Fitting a nanobody to a BetR domain-containing protein

A surface that mixes greasy side chains, charged side chains and exposed backbone poses a chemical problem: a binder has to cover the nonpolar parts without stranding polar groups away from water. The site considered here, formed by helices and loops of a BetR domain-containing protein from Propionicimonas paludicola, is such a surface, and the binder is a nanobody. All structures and binding effects below are model predictions, and experiments might show something different.

The target sequence, which may be one domain of the protein: MCAMRTNPTATTQRTAAHVRGLIASRNLSRAEVAAAIGMSEAAFGRRVRGQIPFNVDEVEKLAILFGVPASRFLEEVA

The starting nanobody: QVQLQESGGGLVQAGGSLRLSCVASGRGSIMEQVVWFRQAPGKERKFVAAIALGRTLYAESVKGRFTISRDNAKNTVHLQMNSLKPEDTAVYYCHSRIGEERGFYWGKGTQVTVSS

Co-folded model of the target and the binder:
């Protein structure tokens, strides 16, 4: 029996998509954003690809950095 | 038509202080959020500090030395830089969201030089 792999939740994917969009819209790099929230670029990469969720503290730092309410990261992607 | 303008840069000795300002030009140009970045010659641009939603965020390298603040009456954001070190030498840029629908803007930068 193969070990089952868990898939990222829809919420994890939605949050990652919002962060990717915000990075692009502000013409920032992943490295810059990762540093701003105190995270390595590799760890940030896993989160922005939706592989691992951002935690609450990380979402709050992103909210400050991008100037949006933290709830923005849970909204449906248009 | 909308422009961000930094001011307050200059030459200062190590241990000294500078106060940078970022102001948006144009009627109705409310800075919803402001982030300071800095870039030393030949190096990557790095985050310094941000203010939005009544909250602040600082890079570890500047915590306790720099303070970001907002003057809503003047639509101005300040970066108070104390206990300056030579490694703080860089061009400092403000980056801001202007209004909900007007987009994001970069200032032209202001030079900060800290001599030992």
């Amino acid at each position: 029996m193969c070990a089952m792999r868990t898939n990222p939740t829809a919420t994890t994917q939605r949050t990652a998509a919002h962060v990717r969009g915000l990075i692009a819209s502000r013409n920032l790099s992943r490295a810059e954003v990762a540093a701003a929230i105190g995270m390595s670029e590799a760890a940030f990469g896993r989160r922005v690809r939706g592989q691992i969720p951002f935690n609450v503290d990380e979402v709050e730092k992103l909210a400050i950095l991008f100037g949006v309410p933290a709830s923005r990261f849970l909204e449906e992607v248009a | 038509q909308v422009q961000l303008q930094e001011s307050g840069g200059g030459l200062v000795q190590a241990g000294g202080s500078l106060r940078l300002s970022c102001v948006a030009s144009g009627r109705g140009s409310i800075m919803e959020q402001v982030v300071w970045f800095r870039q030393a010659p030949g190096k990557e641009r790095k985050f310094v500090a941000a203010i939005a939603l009544g909250r602040t965020l600082y890079a570890e390298s500047v915590k306790g030395r720099f303070t970001i603040s907002r003057d809503n009456a003047k639509n101005t954001v300040h970066l108070q830089m104390n206990s300056l070190k030579p490694e703080d030498t860089a061009v400092y840029y403000c980056h801001s969201r202007i209004g909900e629908e007007r987009g994001f803007y970069w200032g032209k930068g202001t030079q900060v030089t800290v001599s030992s």

Residues are numbered sequentially along each chain, not by an antibody scheme. At the start, Gln33 in the binder's CDR1 loop hydrogen-bonds to the backbone of target Leu65, and binder Val35 rests against the same leucine. In CDR2, Ala52 touches target Ile64, Arg55 forms a salt bridge with target Glu60, and Leu57 lies against target Lys61. In CDR3, Arg97 and Phe104 sit by target Arg26. The framework also takes part: Phe37 meets target Leu28, Phe47 covers target Ala36 and Leu65, and Arg45 pairs with target Glu32. This design is the first running best, and each variant is built on the running best and compared with it.

Leu57Ile + Arg97Leu is predicted to bind worse. In CDR2, the isoleucine keeps the contact with target Lys61 and adds target Ile64 and Leu65. In CDR3, the leucine removes a positive charge near target Arg26, but gives up the arginine's hydrogen bond to the backbone of target Gly67 and finds no lasting contact of its own. Binder Gln33 also loses touch with target Phe66. Either substitution could be responsible, and neither is kept.

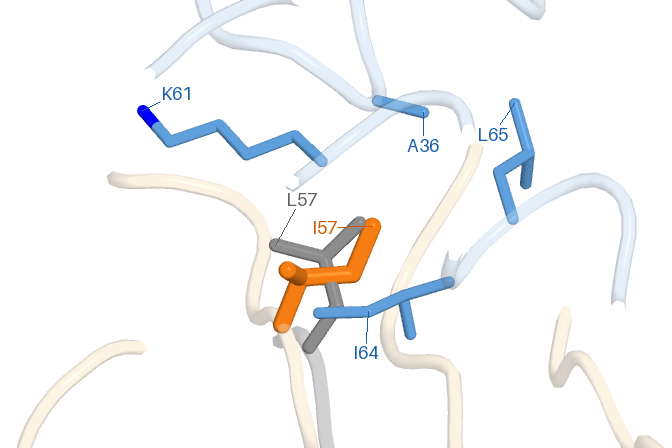
Leu57Ile beside target Ala36, Lys61, Ile64 and Leu65, with the old side chain in gray, the new one in orange and target residues in blue. Each close-up shows one of several predicted models, with close polar atoms joined by dashes; a bond that most other predictions lack is treated as absent in the text.

Introducing Arg97Val + Phe104Ser raises the predicted affinity. Where binder Arg97 holds a like charge close to target Arg26, valine simply packs against that residue. Ser104 stays in contact with Arg26, as the phenylalanine does, and adds a hydrogen bond to its backbone. Binder Arg102 takes over the bond to the backbone of target Gly67, though it comes near Arg26 itself. Relief of repulsion at position 97 and the new hydrogen bond are both plausible causes. The pair is carried forward in the new running best.

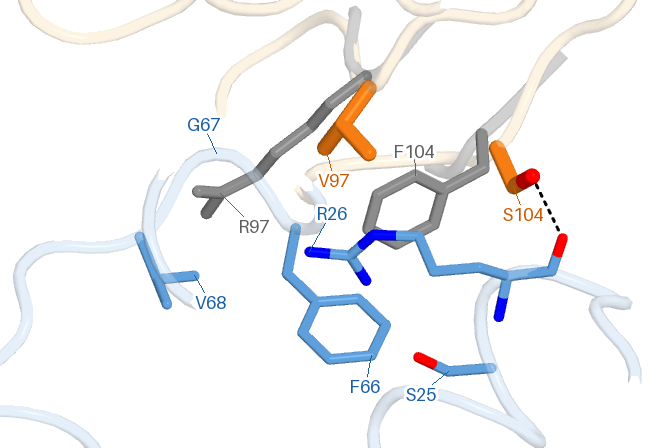
Arg97Val + Phe104Ser with target Ser25, Arg26, Phe66, Gly67 and Val68.

With Leu57Val, the binder is expected to bind much less tightly. This CDR2 position trades its contact with target Lys61 for one with target Ile64. Valine is a carbon shorter than leucine and branches closer to the backbone, so the likely lesson is that reach and shape matter here, beyond being nonpolar. Leu57 stays.

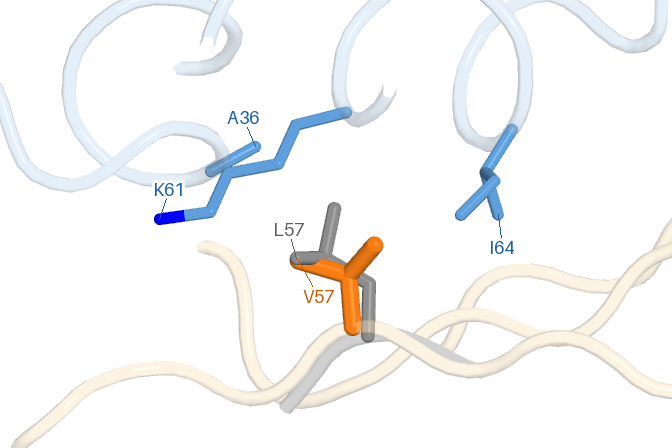
Leu57Val with target Ala36, Lys61 and Ile64.

Adding Ala52Lys to the binder should make binding tighter. Alanine at this CDR2 position reaches only target Ile64, whereas lysine extends to target Gly67 and Val68 as well. No salt bridge appears, which suggests that the long hydrocarbon stem of lysine is the useful part. Elsewhere, binder Leu57 gains contact with Ile64, binder Arg102 no longer crowds target Arg26, and binder Ser104 loses its hydrogen bond. This variant becomes the running best.

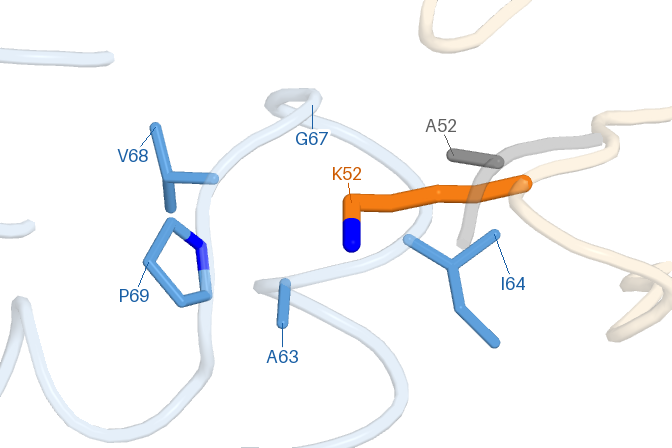
Ala52Lys with target Ala63, Ile64, Gly67, Val68 and Pro69.

For Ile51Leu + Leu57Ser, the prediction is far worse binding. Beforehand, binder Ile51 only grazes target Ile64, while its CDR2 neighbor Leu57 lies against target Lys61 and Ile64. The variant cannot be placed reliably on the target, so there are no new contacts to interpret. A small polar serine would be a poor stand-in for leucine, although position 51 may share the blame. Both substitutions are dropped.

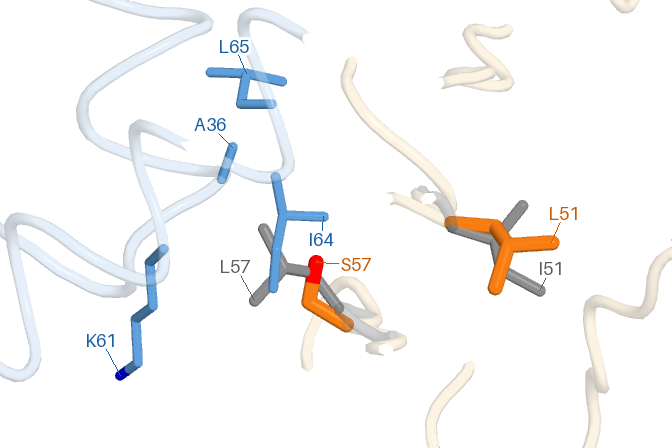
Ile51Leu + Leu57Ser, laid onto the earlier design's pose, with target Ala36, Lys61, Ile64 and Leu65.

Introducing Val97Asp + Arg102Ser into CDR3 sharply lowers the predicted affinity. The aspartate keeps valine's contact with target Arg26 and forms a salt bridge with it, and binder Lys52 gains a hydrogen bond to the backbone of target Val68. Ser102, however, loses the arginine's bond to target Gly67. That loss may matter, or stripping water from the aspartate may cost more than the ion pair repays. A new salt bridge is no guarantee of improvement, and the running best stands.

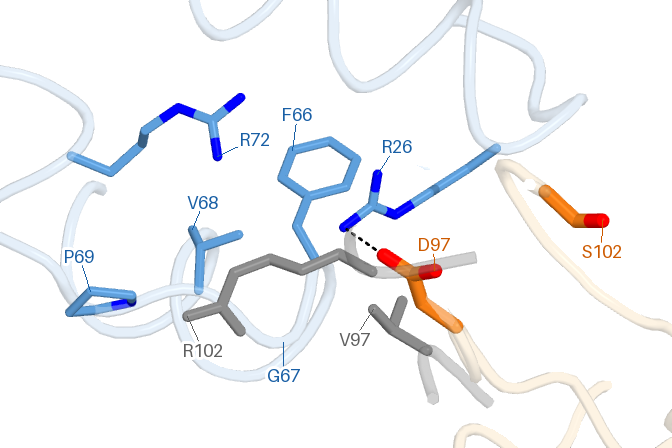
Val97Asp + Arg102Ser with target Arg26, Phe66, Gly67, Val68, Pro69 and Arg72.

With Gln33Leu, the binder is expected to hold the target far less tightly. Glutamine at this CDR1 position hydrogen-bonds to the backbone of target Leu65 and touches target Gly67. Leucine lies against target Leu65, Phe66 and Gly67, but its side chain cannot form a hydrogen bond. It probably covers a polar backbone group while leaving it without a partner. Gln33 is retained.

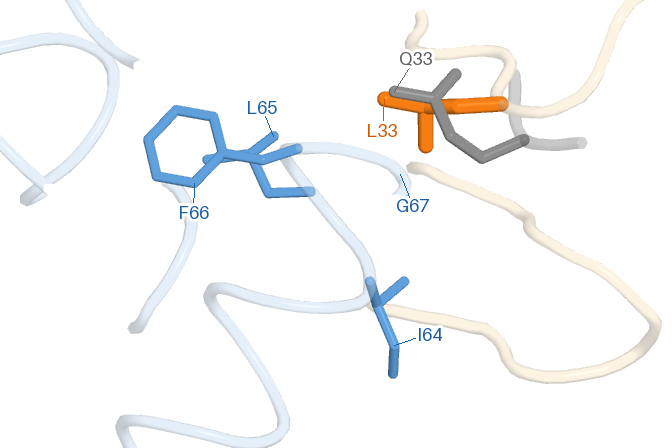
Gln33Leu with target Ile64, Leu65, Phe66 and Gly67.

Adding Glu32Ile + Gly99Arg to the binder should strengthen binding. Neither original residue has a persistent contact with the target. Afterwards, Ile32 in CDR1 just brushes target Gly67, and Arg99 in CDR3 still has no partner. The contacts do not explain the gain, and neither substitution can be singled out. Both enter the running best.

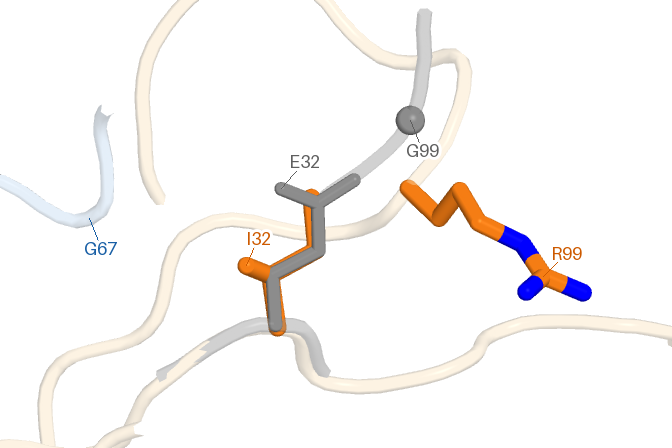
Binder substitutions Glu32Ile + Gly99Arg with target Gly67.

Val35Pro + Ser104Gly comes out far worse in predicted binding. Binder Val35 sits against target Leu65, which proline hardly reaches, and glycine loses the serine's faint contacts with target Ser25 and Arg26. The losses spread: binder Phe37 and Arg45 stop packing against target Glu32, and binder His95 against Arg26. Proline restricts the backbone and glycine loosens it, so either could disturb the shape of the binding face. Neither is kept.

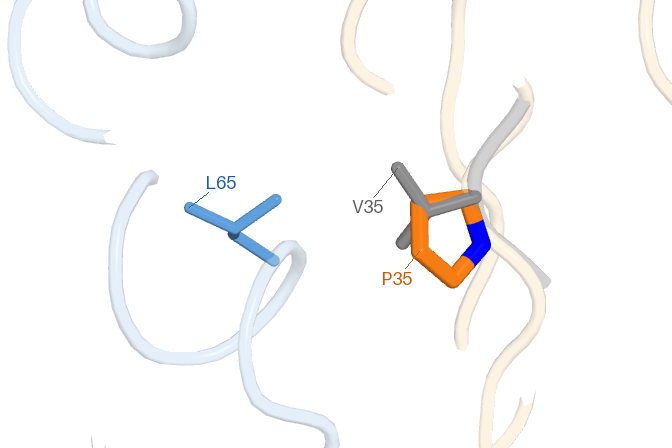
Val35Pro with target Leu65.

Introducing Val35Trp greatly lowers the computed affinity. In place of valine's contact with target Leu65, there is no trustworthy bound arrangement to inspect. A reasonable inference is that this CDR1 position has too little room for a bulky indole ring. Val35 remains.

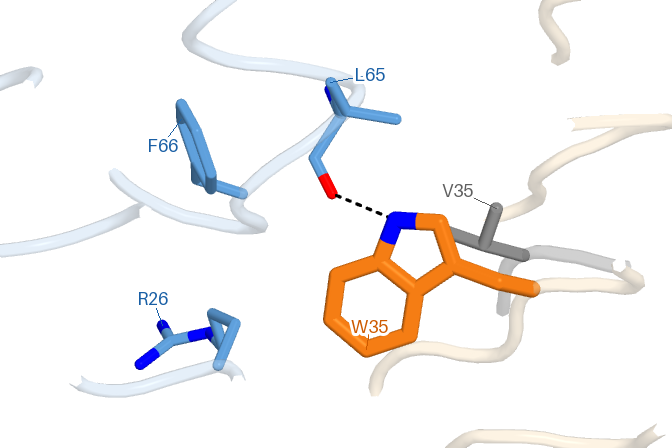
Val35Trp with target Arg26, Leu65 and Phe66.

With Gly103Glu, the binder is expected to bind about as tightly as before. The CDR3 glycine only skims target Arg26, and the glutamate makes no lasting contact at all. Placing a negative charge in the neighborhood of an arginine does not ensure that the two will pair. The substitution is not adopted.

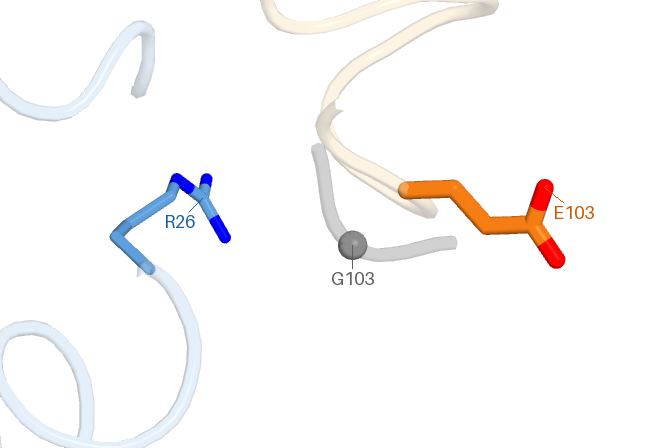
Gly103Glu with target Arg26.

Adding Lys52Ser + Leu57Val to CDR2 should make binding much weaker. Serine keeps the contact with target Ile64 but loses lysine's reach to target Gly67. Valine still touches target Lys61 and Ile64, as leucine does, though the same neighbors need not mean the same fit. Earlier single substitutions favor the longer residue at each position, so both shortenings may contribute. The running best is unchanged.

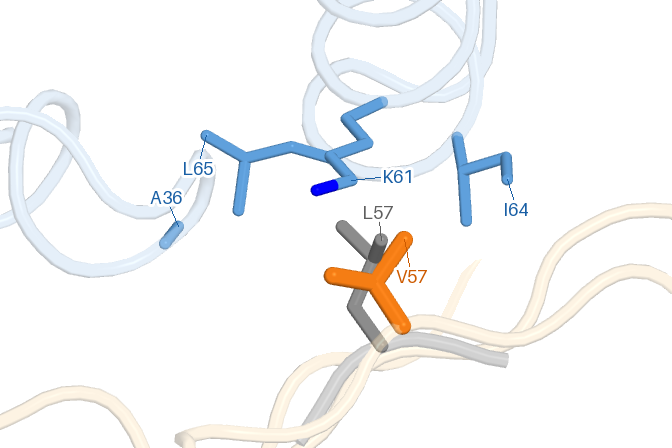
Leu57Val with target Ala36, Lys61, Ile64 and Leu65.

For Lys52Leu + His95Leu, the computed call is worse. Leu52 touches target Ile64 and Gly67 just as lysine does. In CDR3, His95 rests against target Arg26, whereas Leu95 makes only glancing contact with Arg26 and target Leu28. Binder Gln33, Ser104 and Trp106 gain hydrogen bonds to the target backbone, but Gln33 leaves target Phe66 and binder Leu57 leaves Ile64. Looser packing may outweigh the added bonds, although the two substitutions cannot be judged separately. Both are discarded.

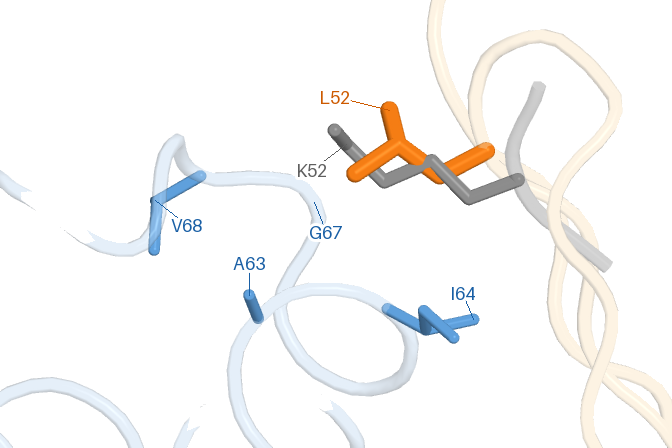
Lys52Leu with target Ala63, Ile64, Gly67 and Val68.

Introducing Leu53Asp leaves the predicted affinity about the same. Neither side chain at this CDR2 position engages the target, which probably explains why so large a chemical change is tolerated right next to binder Lys52. The running best keeps Leu53.

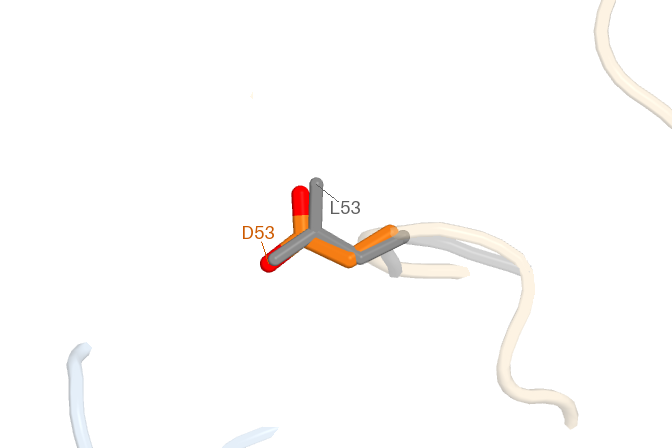
Leu53Asp, with no target residue close enough to be drawn.

With Gln33Pro + Glu101Arg, the binder is expected to bind much more weakly. Proline preserves the contacts with target Phe66 and Gly67 but loses the hydrogen bond to the backbone of target Leu65. Position 101 in CDR3 has no settled contact before or after. The parallel with Gln33Leu points to the missing bond, though this pair does not isolate it. The variant is set aside.

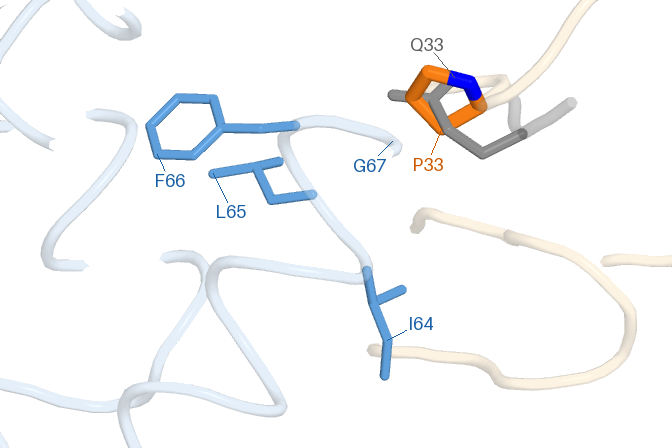
Gln33Pro with target Ile64, Leu65, Phe66 and Gly67.

Adding Gln33Asn + Arg102Pro should make binding tighter. Asparagine carries the same amide as glutamine on a shorter arm, and it hydrogen-bonds to the backbone of target Ile64 as well as Leu65. It gives up target Phe66 but stays against target Gly67, where binder Ile32 now settles too. In CDR3, Arg102 has no stable contact by this stage, and neither does proline. A better placed amide is the likeliest explanation, but proline might also help by stiffening its loop. Both substitutions join the running best.

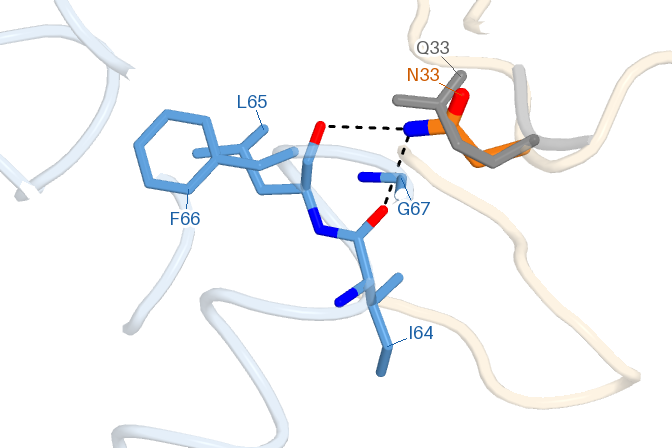
Gln33Asn with target Ile64, Leu65, Phe66 and Gly67.

Arg55Gly + Gly103Glu is predicted to bind worse. Arg55 in CDR2 lies along target Glu60 and Ile64 and forms a salt bridge with the glutamate, while glycine retains only a slight touch on Ile64. Glu103 again finds no partner. Since Gly103Glu alone makes little difference in an earlier design, losing the arginine is the probable cause. Neither substitution is kept.

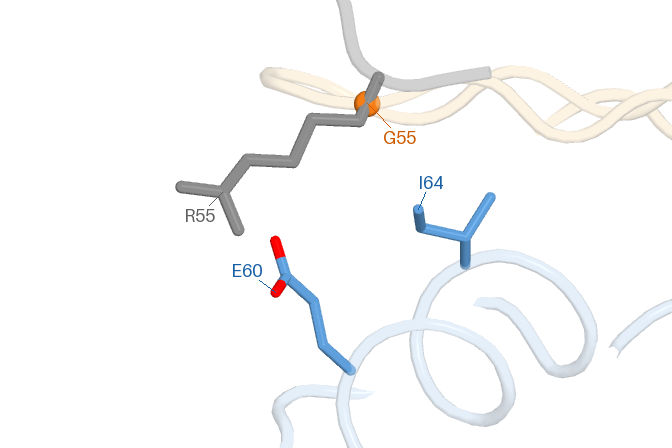
Arg55Gly with target Glu60 and Ile64.

The best design overall carries Glu32Ile + Gln33Asn + Ala52Lys + Arg97Val + Gly99Arg + Arg102Pro + Phe104Ser. It is predicted to bind far better than the starting nanobody, and its interface is modelled with confidence.

Its sequence: QVQLQESGGGLVQAGGSLRLSCVASGRGSIMINVVWFRQAPGKERKFVAAIKLGRTLYAESVKGRFTISRDNAKNTVHLQMNSLKPEDTAVYYCHSVIREEPGSYWGKGTQVTVSS

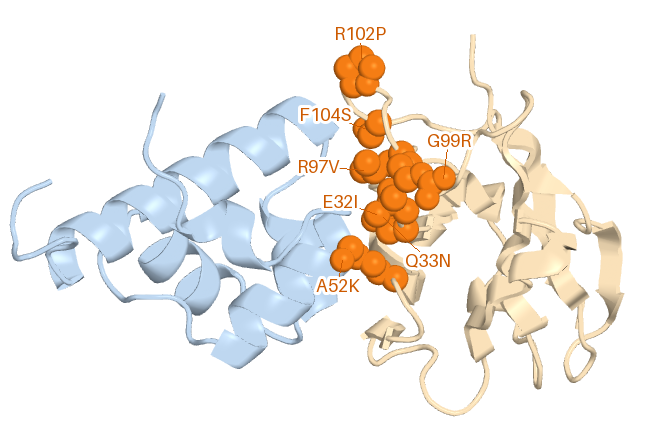
The whole final complex, with the target in pale blue, the binder in pale orange and the side chains that differ from the start as orange spheres.

The predictions favor a binder that covers the target from Ile64 to Gly67 while satisfying the backbone there. That means an amide at binder position 33, with asparagine in the best design, a compact valine at 35, a long side chain such as lysine at 52, and leucine at 57 against target Lys61 and Ile64. Beside target Arg26, they favor valine at 97 together with histidine at 95 and serine at 104, although these are only tested in paired substitutions. Binder Arg55 and Arg45 supply salt bridges to target Glu60 and Glu32, respectively. The framework aromatics Phe37, Phe47 and Trp106, which like Arg45 are never varied, cover target Leu28, Ala36 and Leu65.

The same predictions argue against removing the hydrogen bond at binder position 33, putting tryptophan or proline at 35, shortening 52 or 57, and giving up the arginine at 55. More tentatively, they disfavor a charge of either sign at 97. Acidic residues at 53 and 103 are tolerated but bring no predicted gain.